# Mutating a nanobody against an AraC/XylS-type helix-turn-helix protein

The target is an HTH araC/xylS-type domain-containing protein from Leptolyngbyaceae.

Target sequence: MQSSLNHIHEALDADLKLADLAAIAGLSPFHLSHQFKQAMGVALYQYVLQQRVERAKQLLQQTNHAIVEIALLCGFNSHSHLSKQFRQATGTTPSAYRAIVQ

Starting nanobody sequence: EVQLVESGGGLVQPGGSLRLSCTASGMPFIDLRMGWYRQAPGNQRELAATIAIFGTTKYADSVKGRFTISRDKNTVYLQMNSLKPEDTAVYYCHLIPLTLRLRLDRYWGQGTQVTVSS

Computed backbone of the complex, before any changes:
């Protein structure tokens, strides 16, 4: 499971890896991962996904941006990527969610 | 969009103190590293102090023992004691956040003038 999560993290964003983030934070990758989970209660990339979904909810409520535009603004790779992660987190699609909150 | 608002600069006599602050707004995420760079006329912008997400600090040799960097949530502070004329510069707040897009983004404030005049 952990190695699968590492592959998922790399597929979600090809720009910065855990090692890059750790260097910025002045830590080894192991220490960043450990301290982040201790401080935040969740793994770093899980936290990023959660925040991406929360930002998508805000944009769905506050704007009329196309779903694909919202996906890219939130850091998802595609409309499909947002829709999958959004459904896993909320139980509904971005379009259905927007219909309810607007 | 990220905005950085600096405050606390000004004119002070040698040996005096100033406290700079910088508040980040528009940020949904955690700051990986915050800090202060400075630029005197005719010079390149140089590090004064930075503080990382879990507290590790770094100082330029020229300010060690006189400057103390600290942070509280989205605000970073620079306590500057025993100020010298060579500390005169524009001080820029600097931020590297953990962003949703996981890209290297560097944000700079507009700068605040610190002048140490004998």

All structures and outcomes described here are computed predictions, not measurements.

1. My read on R33Q is a predicted gain in affinity. In the binder's CDR1, glutamine keeps arginine's hydrogen bond to the backbone of target Ile24. The pose shifts, bringing binder Thr56, Leu98 and Leu104 against target Gly26, Tyr47 and Leu12, respectively. A shorter, neutral side chain may let these surfaces settle together. This variant becomes the parent sequence.

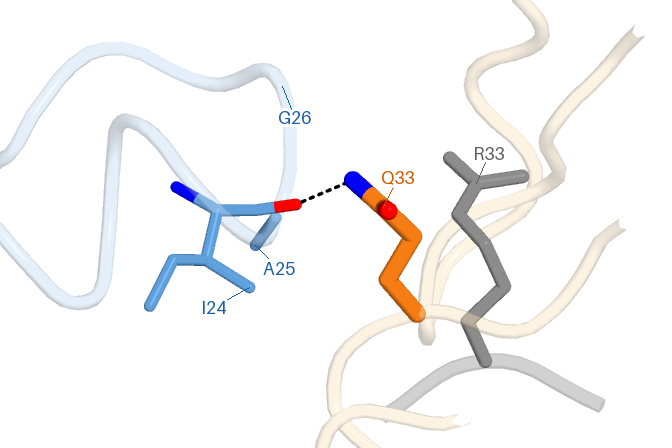
R33Q near target Ile24, Ala25 and Gly26, with the old side chain gray, the new one orange and target residues blue. The close-ups each come from a single predicted structure, whose polar contacts are dashed; the description keeps to bonds found in a majority of the models.

2. Within the binder, F29L is predicted to decrease affinity sharply. Phe29 in CDR1 only grazes target Gln51, yet with leucine the complex cannot be modelled reliably. So slight a contact does not explain the loss.

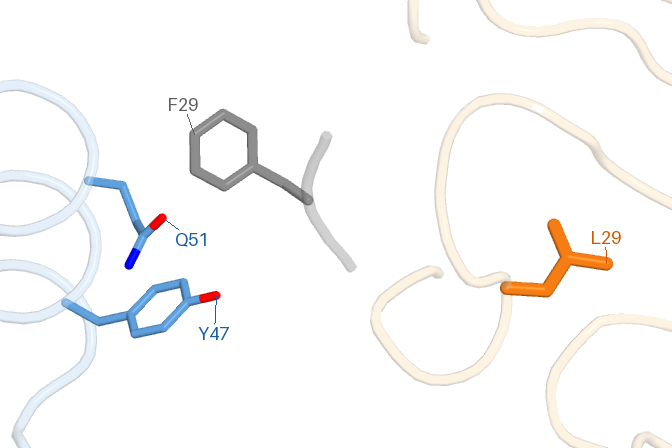
F29L laid onto the earlier pose, near target Tyr47 and Gln51.

3. Carrying F29L and P97V, the binder forms a stronger predicted interaction than the parent sequence. In a shifted pose, Leu29 rests on target Gln51 and binder Leu104 meets target Ile24, while binder Leu98 leaves target Phe36, Tyr47 and Val48. Position 97 has no lasting contact before or after. Since F29L alone fares badly, replacing the rigid proline may let CDR3 adjust to accommodate it. Both mutations are kept.

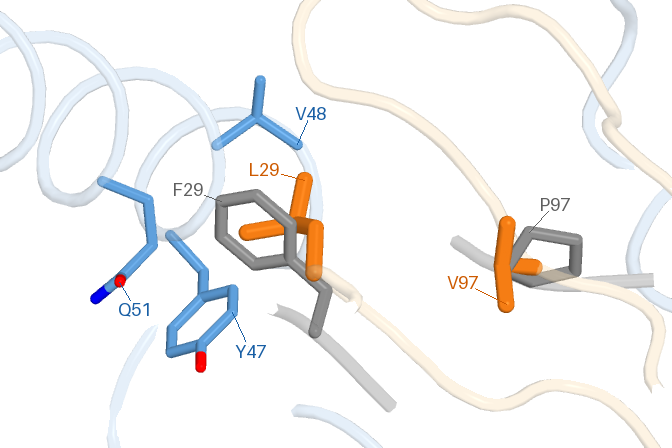
F29L and P97V, with target Tyr47, Val48 and Gln51.

4. Predicted binding strength for the I30V and L102W variant seems level with the parent sequence. Val30 retains isoleucine's contacts with target Phe36 and Tyr47. In CDR3, Trp102 keeps target Tyr45 and Val48, adds Leu16, Leu21 and Leu44, and hydrogen-bonds to the Leu16 backbone. The smaller valine might offset a benefit from tryptophan. Neither is adopted here.

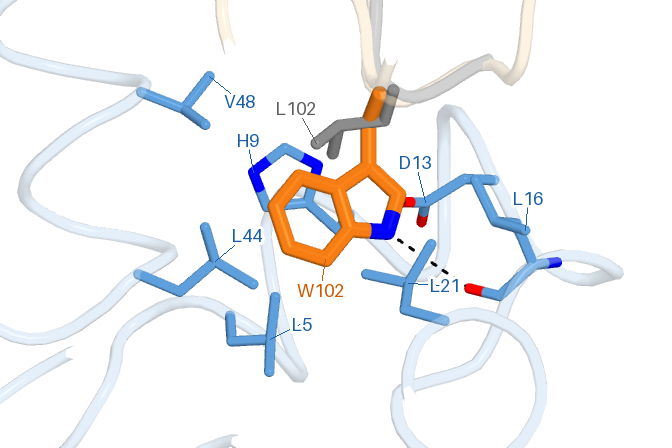
L102W with target Leu16, Leu21, Leu44 and Val48.

5. My read on L102D is a loss in predicted affinity. Aspartate forms a salt bridge with target Arg52 but gives up leucine's packing against Tyr45 and Val48. The ion pair probably cannot repay the lost hydrophobic contact and the cost of stripping water from a charge.

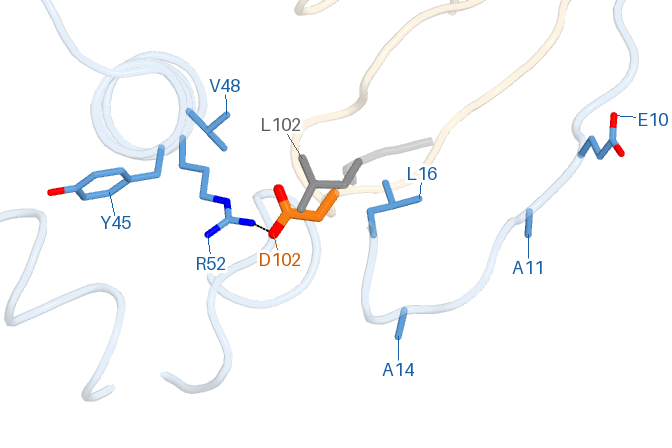
L102D with target Tyr45, Val48 and Arg52.

6. Together, I30V, L102W and D105R leave predicted affinity essentially unaltered. Val30 and Trp102 repeat their contacts from variant 4, and CDR3 position 105 makes no consistent contact as aspartate or arginine. Its charge appears to matter little, and the parent sequence stays.

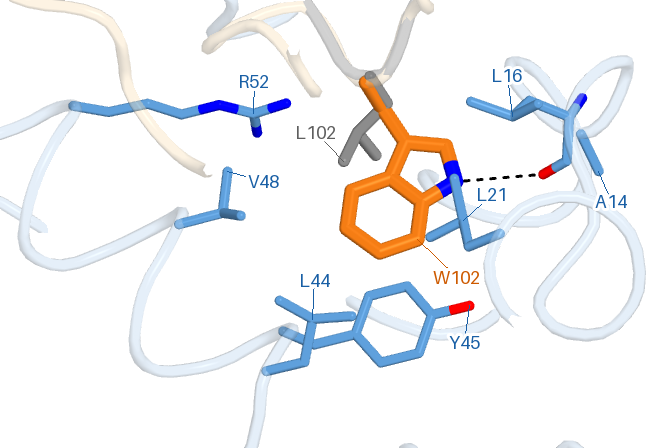
L102W with target Leu16, Leu21, Tyr45 and Val48.

7. With L29G and L102F, the modelled interaction is weaker than that of the parent sequence. Gly29 loses target Gln51, while Phe102 keeps target Tyr45 and Val48 and adds Ala14. Binder Leu100 also leaves target Arg55, though binder Arg101 reaches target Gly75. Glycine may loosen CDR1, but the mutations' effects cannot be separated.

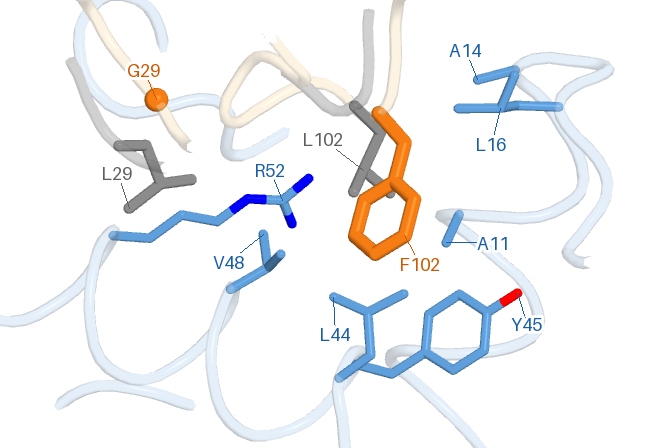
L102F and L29G, with target Ala14, Tyr45 and Val48.

8. Computed binding strength for the L32F and L98G variant is far lower, and no dependable pose emerges. In the parent sequence, binder Leu32 and Leu98 both touch target Leu21, and the former also touches Ile24. Enlarging one while removing the other's side chain may spoil the fit against this helix.

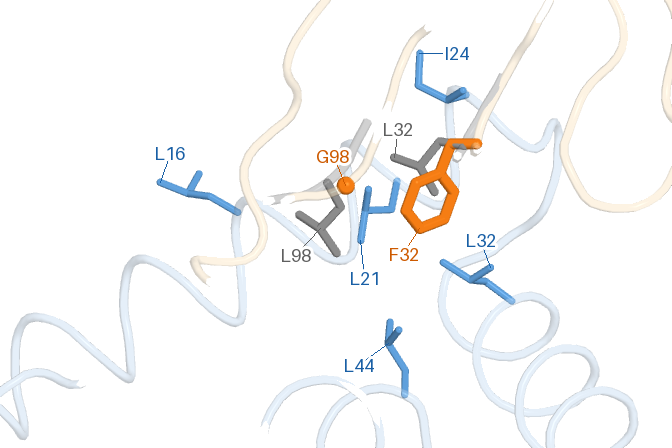
Binder L32F and L98G, with target Leu21 and Ile24.

9. I read L32M, L100P and L102F as a large predicted loss in affinity. Met32 holds target Leu21 but loses Ile24. Pro100 preserves the packing and backbone hydrogen bond with target Arg52 but loses Gln51 and Arg55. Phe102 adds target Leu16 and Leu21, apparently too little to compensate.

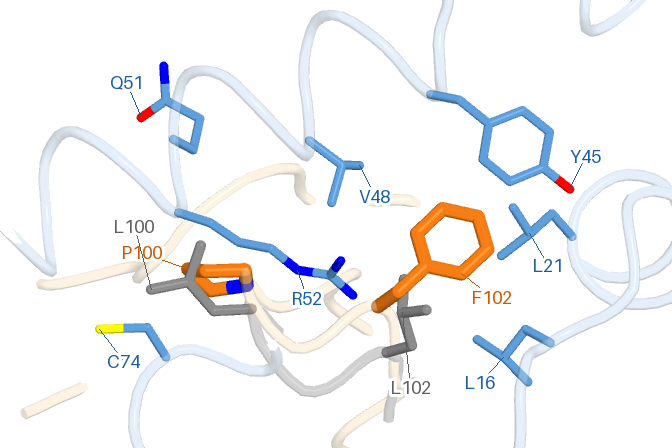
L102F and L100P, with target Leu16, Leu21, Gln51 and Arg52.

10. The L29H and L100M mutations greatly decrease modelled affinity. His29 loses its hold on target Gln51. Met100 keeps Gln51 and the backbone hydrogen bond, but trades packing on target Arg52 and Arg55 for Val48. Leucines may better cover the nonpolar stems of these polar target side chains.

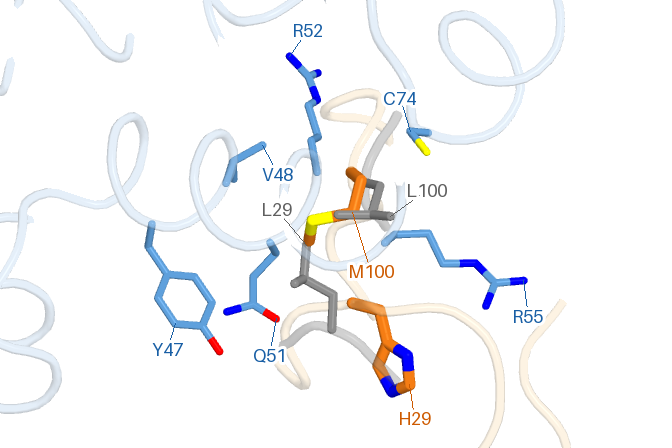
L100M and L29H, with target Val48, Gln51, Arg52 and Arg55.

11. Carrying Q33R, L100R and L102V, the binder forms a far weaker predicted interaction and cannot be placed with confidence. Arg100 would bring positive charge to where leucine lies against target Arg52 and Arg55, so repulsion is plausible. Undoing the favorable glutamine and shortening binder residue 102 may add to the cost.

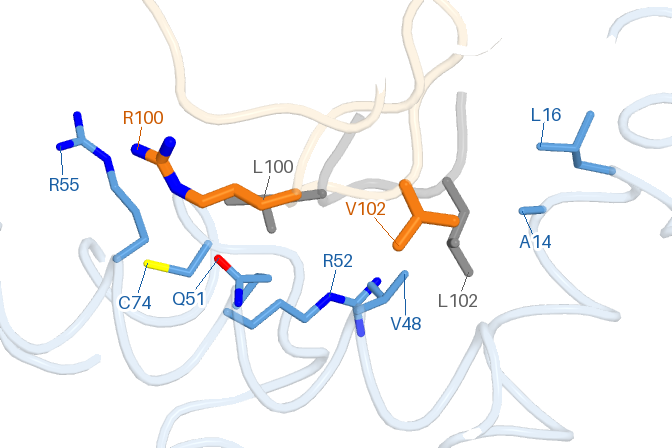
L102V and L100R laid onto the earlier pose, near target Val48, Arg52 and Arg55.

12. Predicted binding strength for the L32Y and R101L variant is far below that of the parent sequence. Tyr32 adds target Ala25 and a hydrogen bond to the Leu21 backbone. Leu101 touches target Gly75 but loses arginine's hydrogen bond to the Leu72 backbone, and binder Leu102 and Leu104 lose target Tyr45 and Ile24, respectively. The CDR3 losses may outweigh the new contacts.

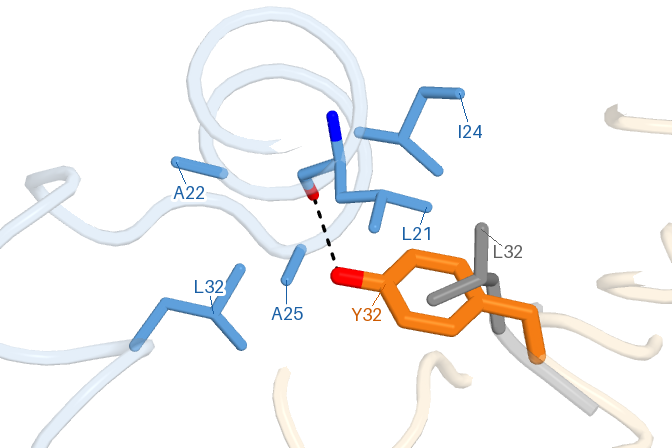
Binder L32Y with target Leu21, Ile24 and Ala25.

13. My read on L100G, L102M and L104I is a steep drop in predicted affinity, with no reliable pose. These CDR3 leucines cover target residues including Arg52, Val48 and Ile24, respectively. Removing one side chain and reshaping the others probably undermines the loop's packing.

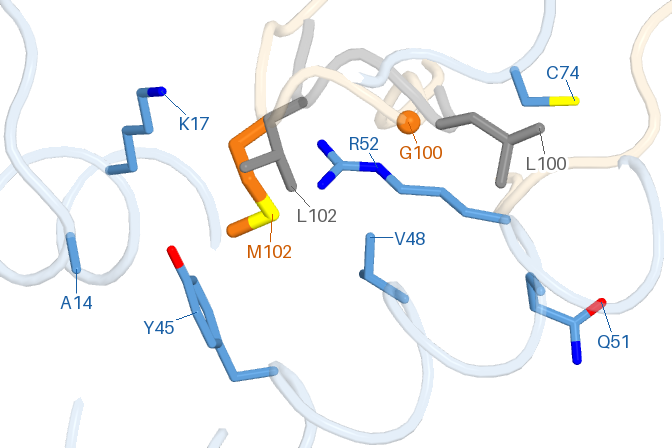
L102M and L100G, with target Tyr45, Val48, Gln51 and Arg52.

14. Within the binder, P28I, T57I and L102W increase predicted affinity. Trp102 gives up target Tyr45 but lies against Leu16, Leu21, Leu44 and Val48 and hydrogen-bonds to the Leu16 backbone, a setting suited to a large ring with an NH donor. Binder positions 28 and 57 make no steady contact before or after, yet neighboring Met27 now meets target Arg55, and binder Thr56 hydrogen-bonds to the backbone of target Ala25 and Gly26. The isoleucines may reposition their loops, though no mutation can be credited alone. All three enter the parent sequence.

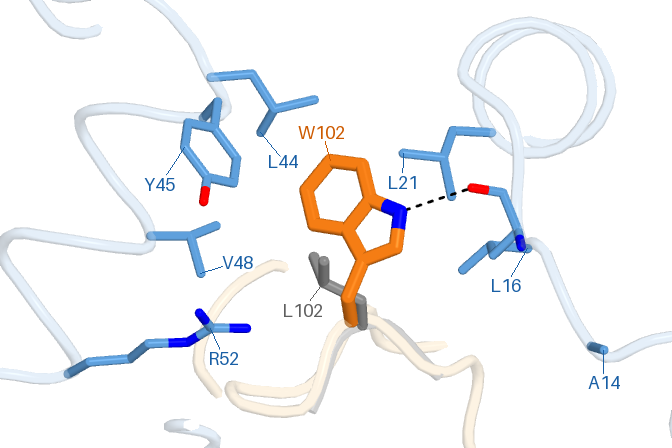
L102W with target Leu16, Leu21, Leu44 and Val48.

15. With I30V, R101T and W102L, the computed interaction is weaker than that of the new parent sequence. Val30 keeps the same partners, but Thr101 exchanges the hydrogen bond to target Leu72 for contact with Gly75. Leu102 loses target Leu16, Leu21 and Leu44 while picking up Asp13 and Tyr45. Losing the Leu72 and Leu16 hydrogen bonds probably contributes.

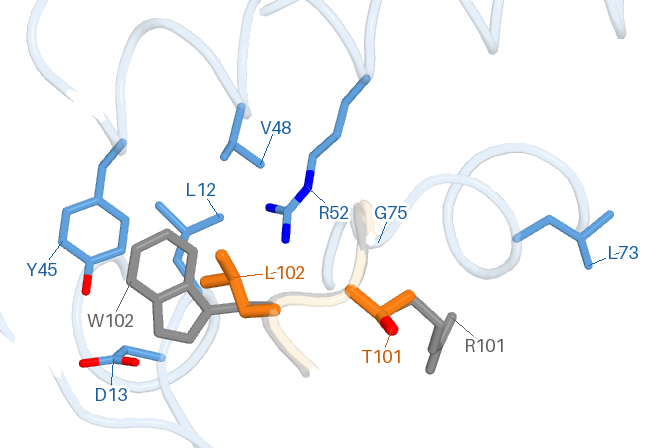
W102L and R101T, with target Asp13, Tyr45, Val48 and Gly75.

16. Modelled binding strength for the Q33G and L104I variant is far lower, and its pose is uncertain. Both original residues touch target Ile24. Glycine cannot supply glutamine's side-chain hydrogen bond, and isoleucine, which branches nearer the backbone, may fit poorly against target Leu16 and Ile24.

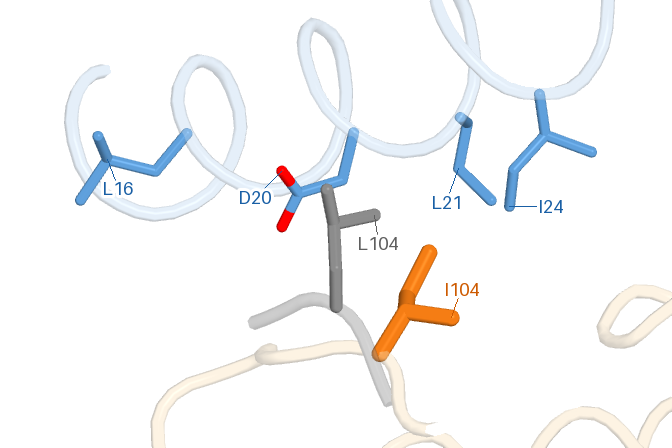
L104I with target Leu16, Leu21 and Ile24.

17. I read Q33V, F54H and L98V as a large loss in predicted affinity, again without a trustworthy pose. Phe54 in CDR2 nestles among target Leu27, Leu32, Gln35, Phe36 and Ala39, a mostly nonpolar patch that probably suits histidine less. Valine also removes the hydrogen-bonding amide at binder position 33 and shortens the reach of position 98 toward target Leu21.

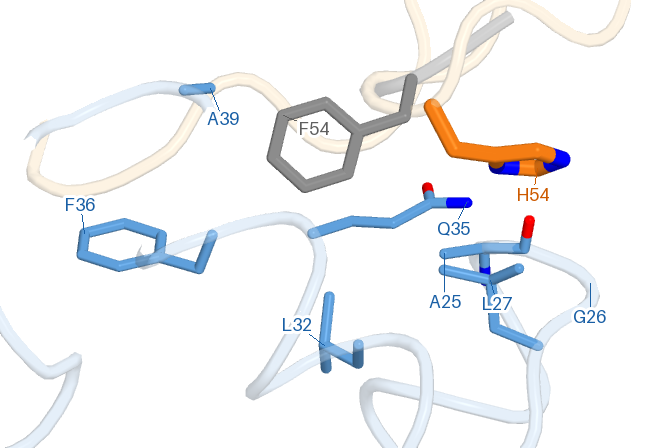
F54H with target Leu27, Leu32, Gln35, Phe36 and Ala39.

18. The L32F and W102L mutations decrease computed affinity. Binder Phe32 extends from target Ile24 to Leu21, Ala25 and Leu32, but binder Leu102 touches only target Tyr45 and Val48. The hydrogen bond to target Leu16 disappears, as does that from binder Thr56 to target Gly26. Extra CDR1 packing apparently cannot replace them.

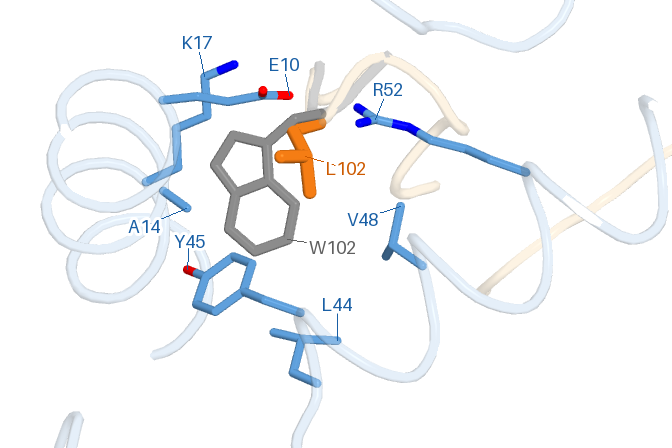
W102L with target Leu44, Tyr45 and Val48.

19. Carrying T56L and R101P, the binder forms a much weaker predicted interaction than the parent sequence. Leu56 merely brushes target Ala25 and Gly26, where threonine made hydrogen bonds, and Pro101 touches target Gly75 instead of bonding to Leu72. Binder Leu100 also loses its hydrogen bond to target Arg52, suggesting that proline distorts CDR3.

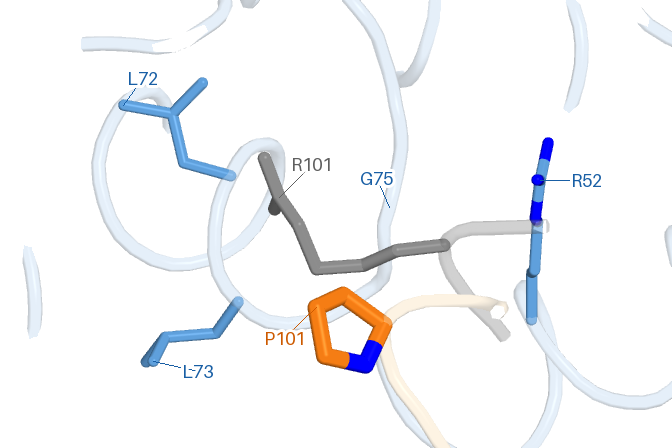
R101P with target Arg52, Leu72 and Gly75.

The best design is variant 14, which carries P28I, F29L, R33Q, T57I, P97V and L102W. Its interface is modelled confidently, and it is predicted to bind far better than the starting nanobody.

Final sequence: EVQLVESGGGLVQPGGSLRLSCTASGMILIDLQMGWYRQAPGNQRELAATIAIFGTIKYADSVKGRFTISRDKNTVYLQMNSLKPEDTAVYYCHLIVLTLRWRLDRYWGQGTQVTVSS

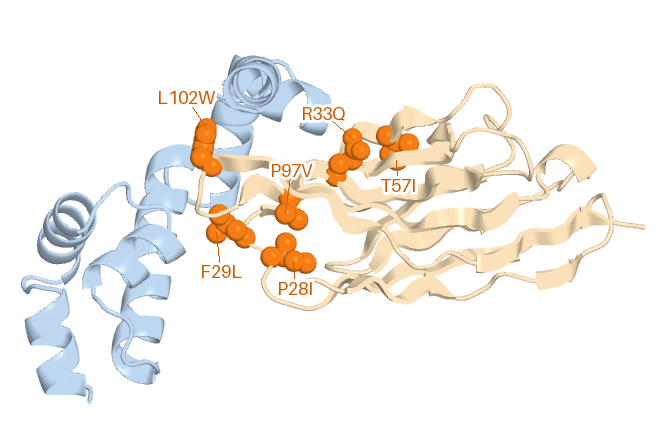
The final complex, with the target pale blue, the binder pale orange and side chains that differ from the start as orange spheres.

For this target, the predictions favor broad hydrophobic packing supported by hydrogen bonds to the target's backbone. The binder's aromatic anchors are Phe54, beside target Phe36, and Trp102, among target Leu16, Leu21, Leu44 and Val48. Binder leucines 32, 98 and 104 cover the area around target Leu21 and Ile24, while binder Leu29, Ile30 and Leu100 line the target helix from Tyr47 to Arg55. Hydrogen-bonding side chains are favored at binder Gln33, Thr56 and Arg101, and valine at 97 appears to support Leu29 indirectly.

The predictions argue against aspartate at binder position 102 and against leucine at 29 while Pro97 remains. They also disfavor variants that replace binder Leu32 or Leu100, put glycine or proline at contact positions, or trade hydrogen bonds for packing, although those lessons come from combined mutations and are less certain for any single position.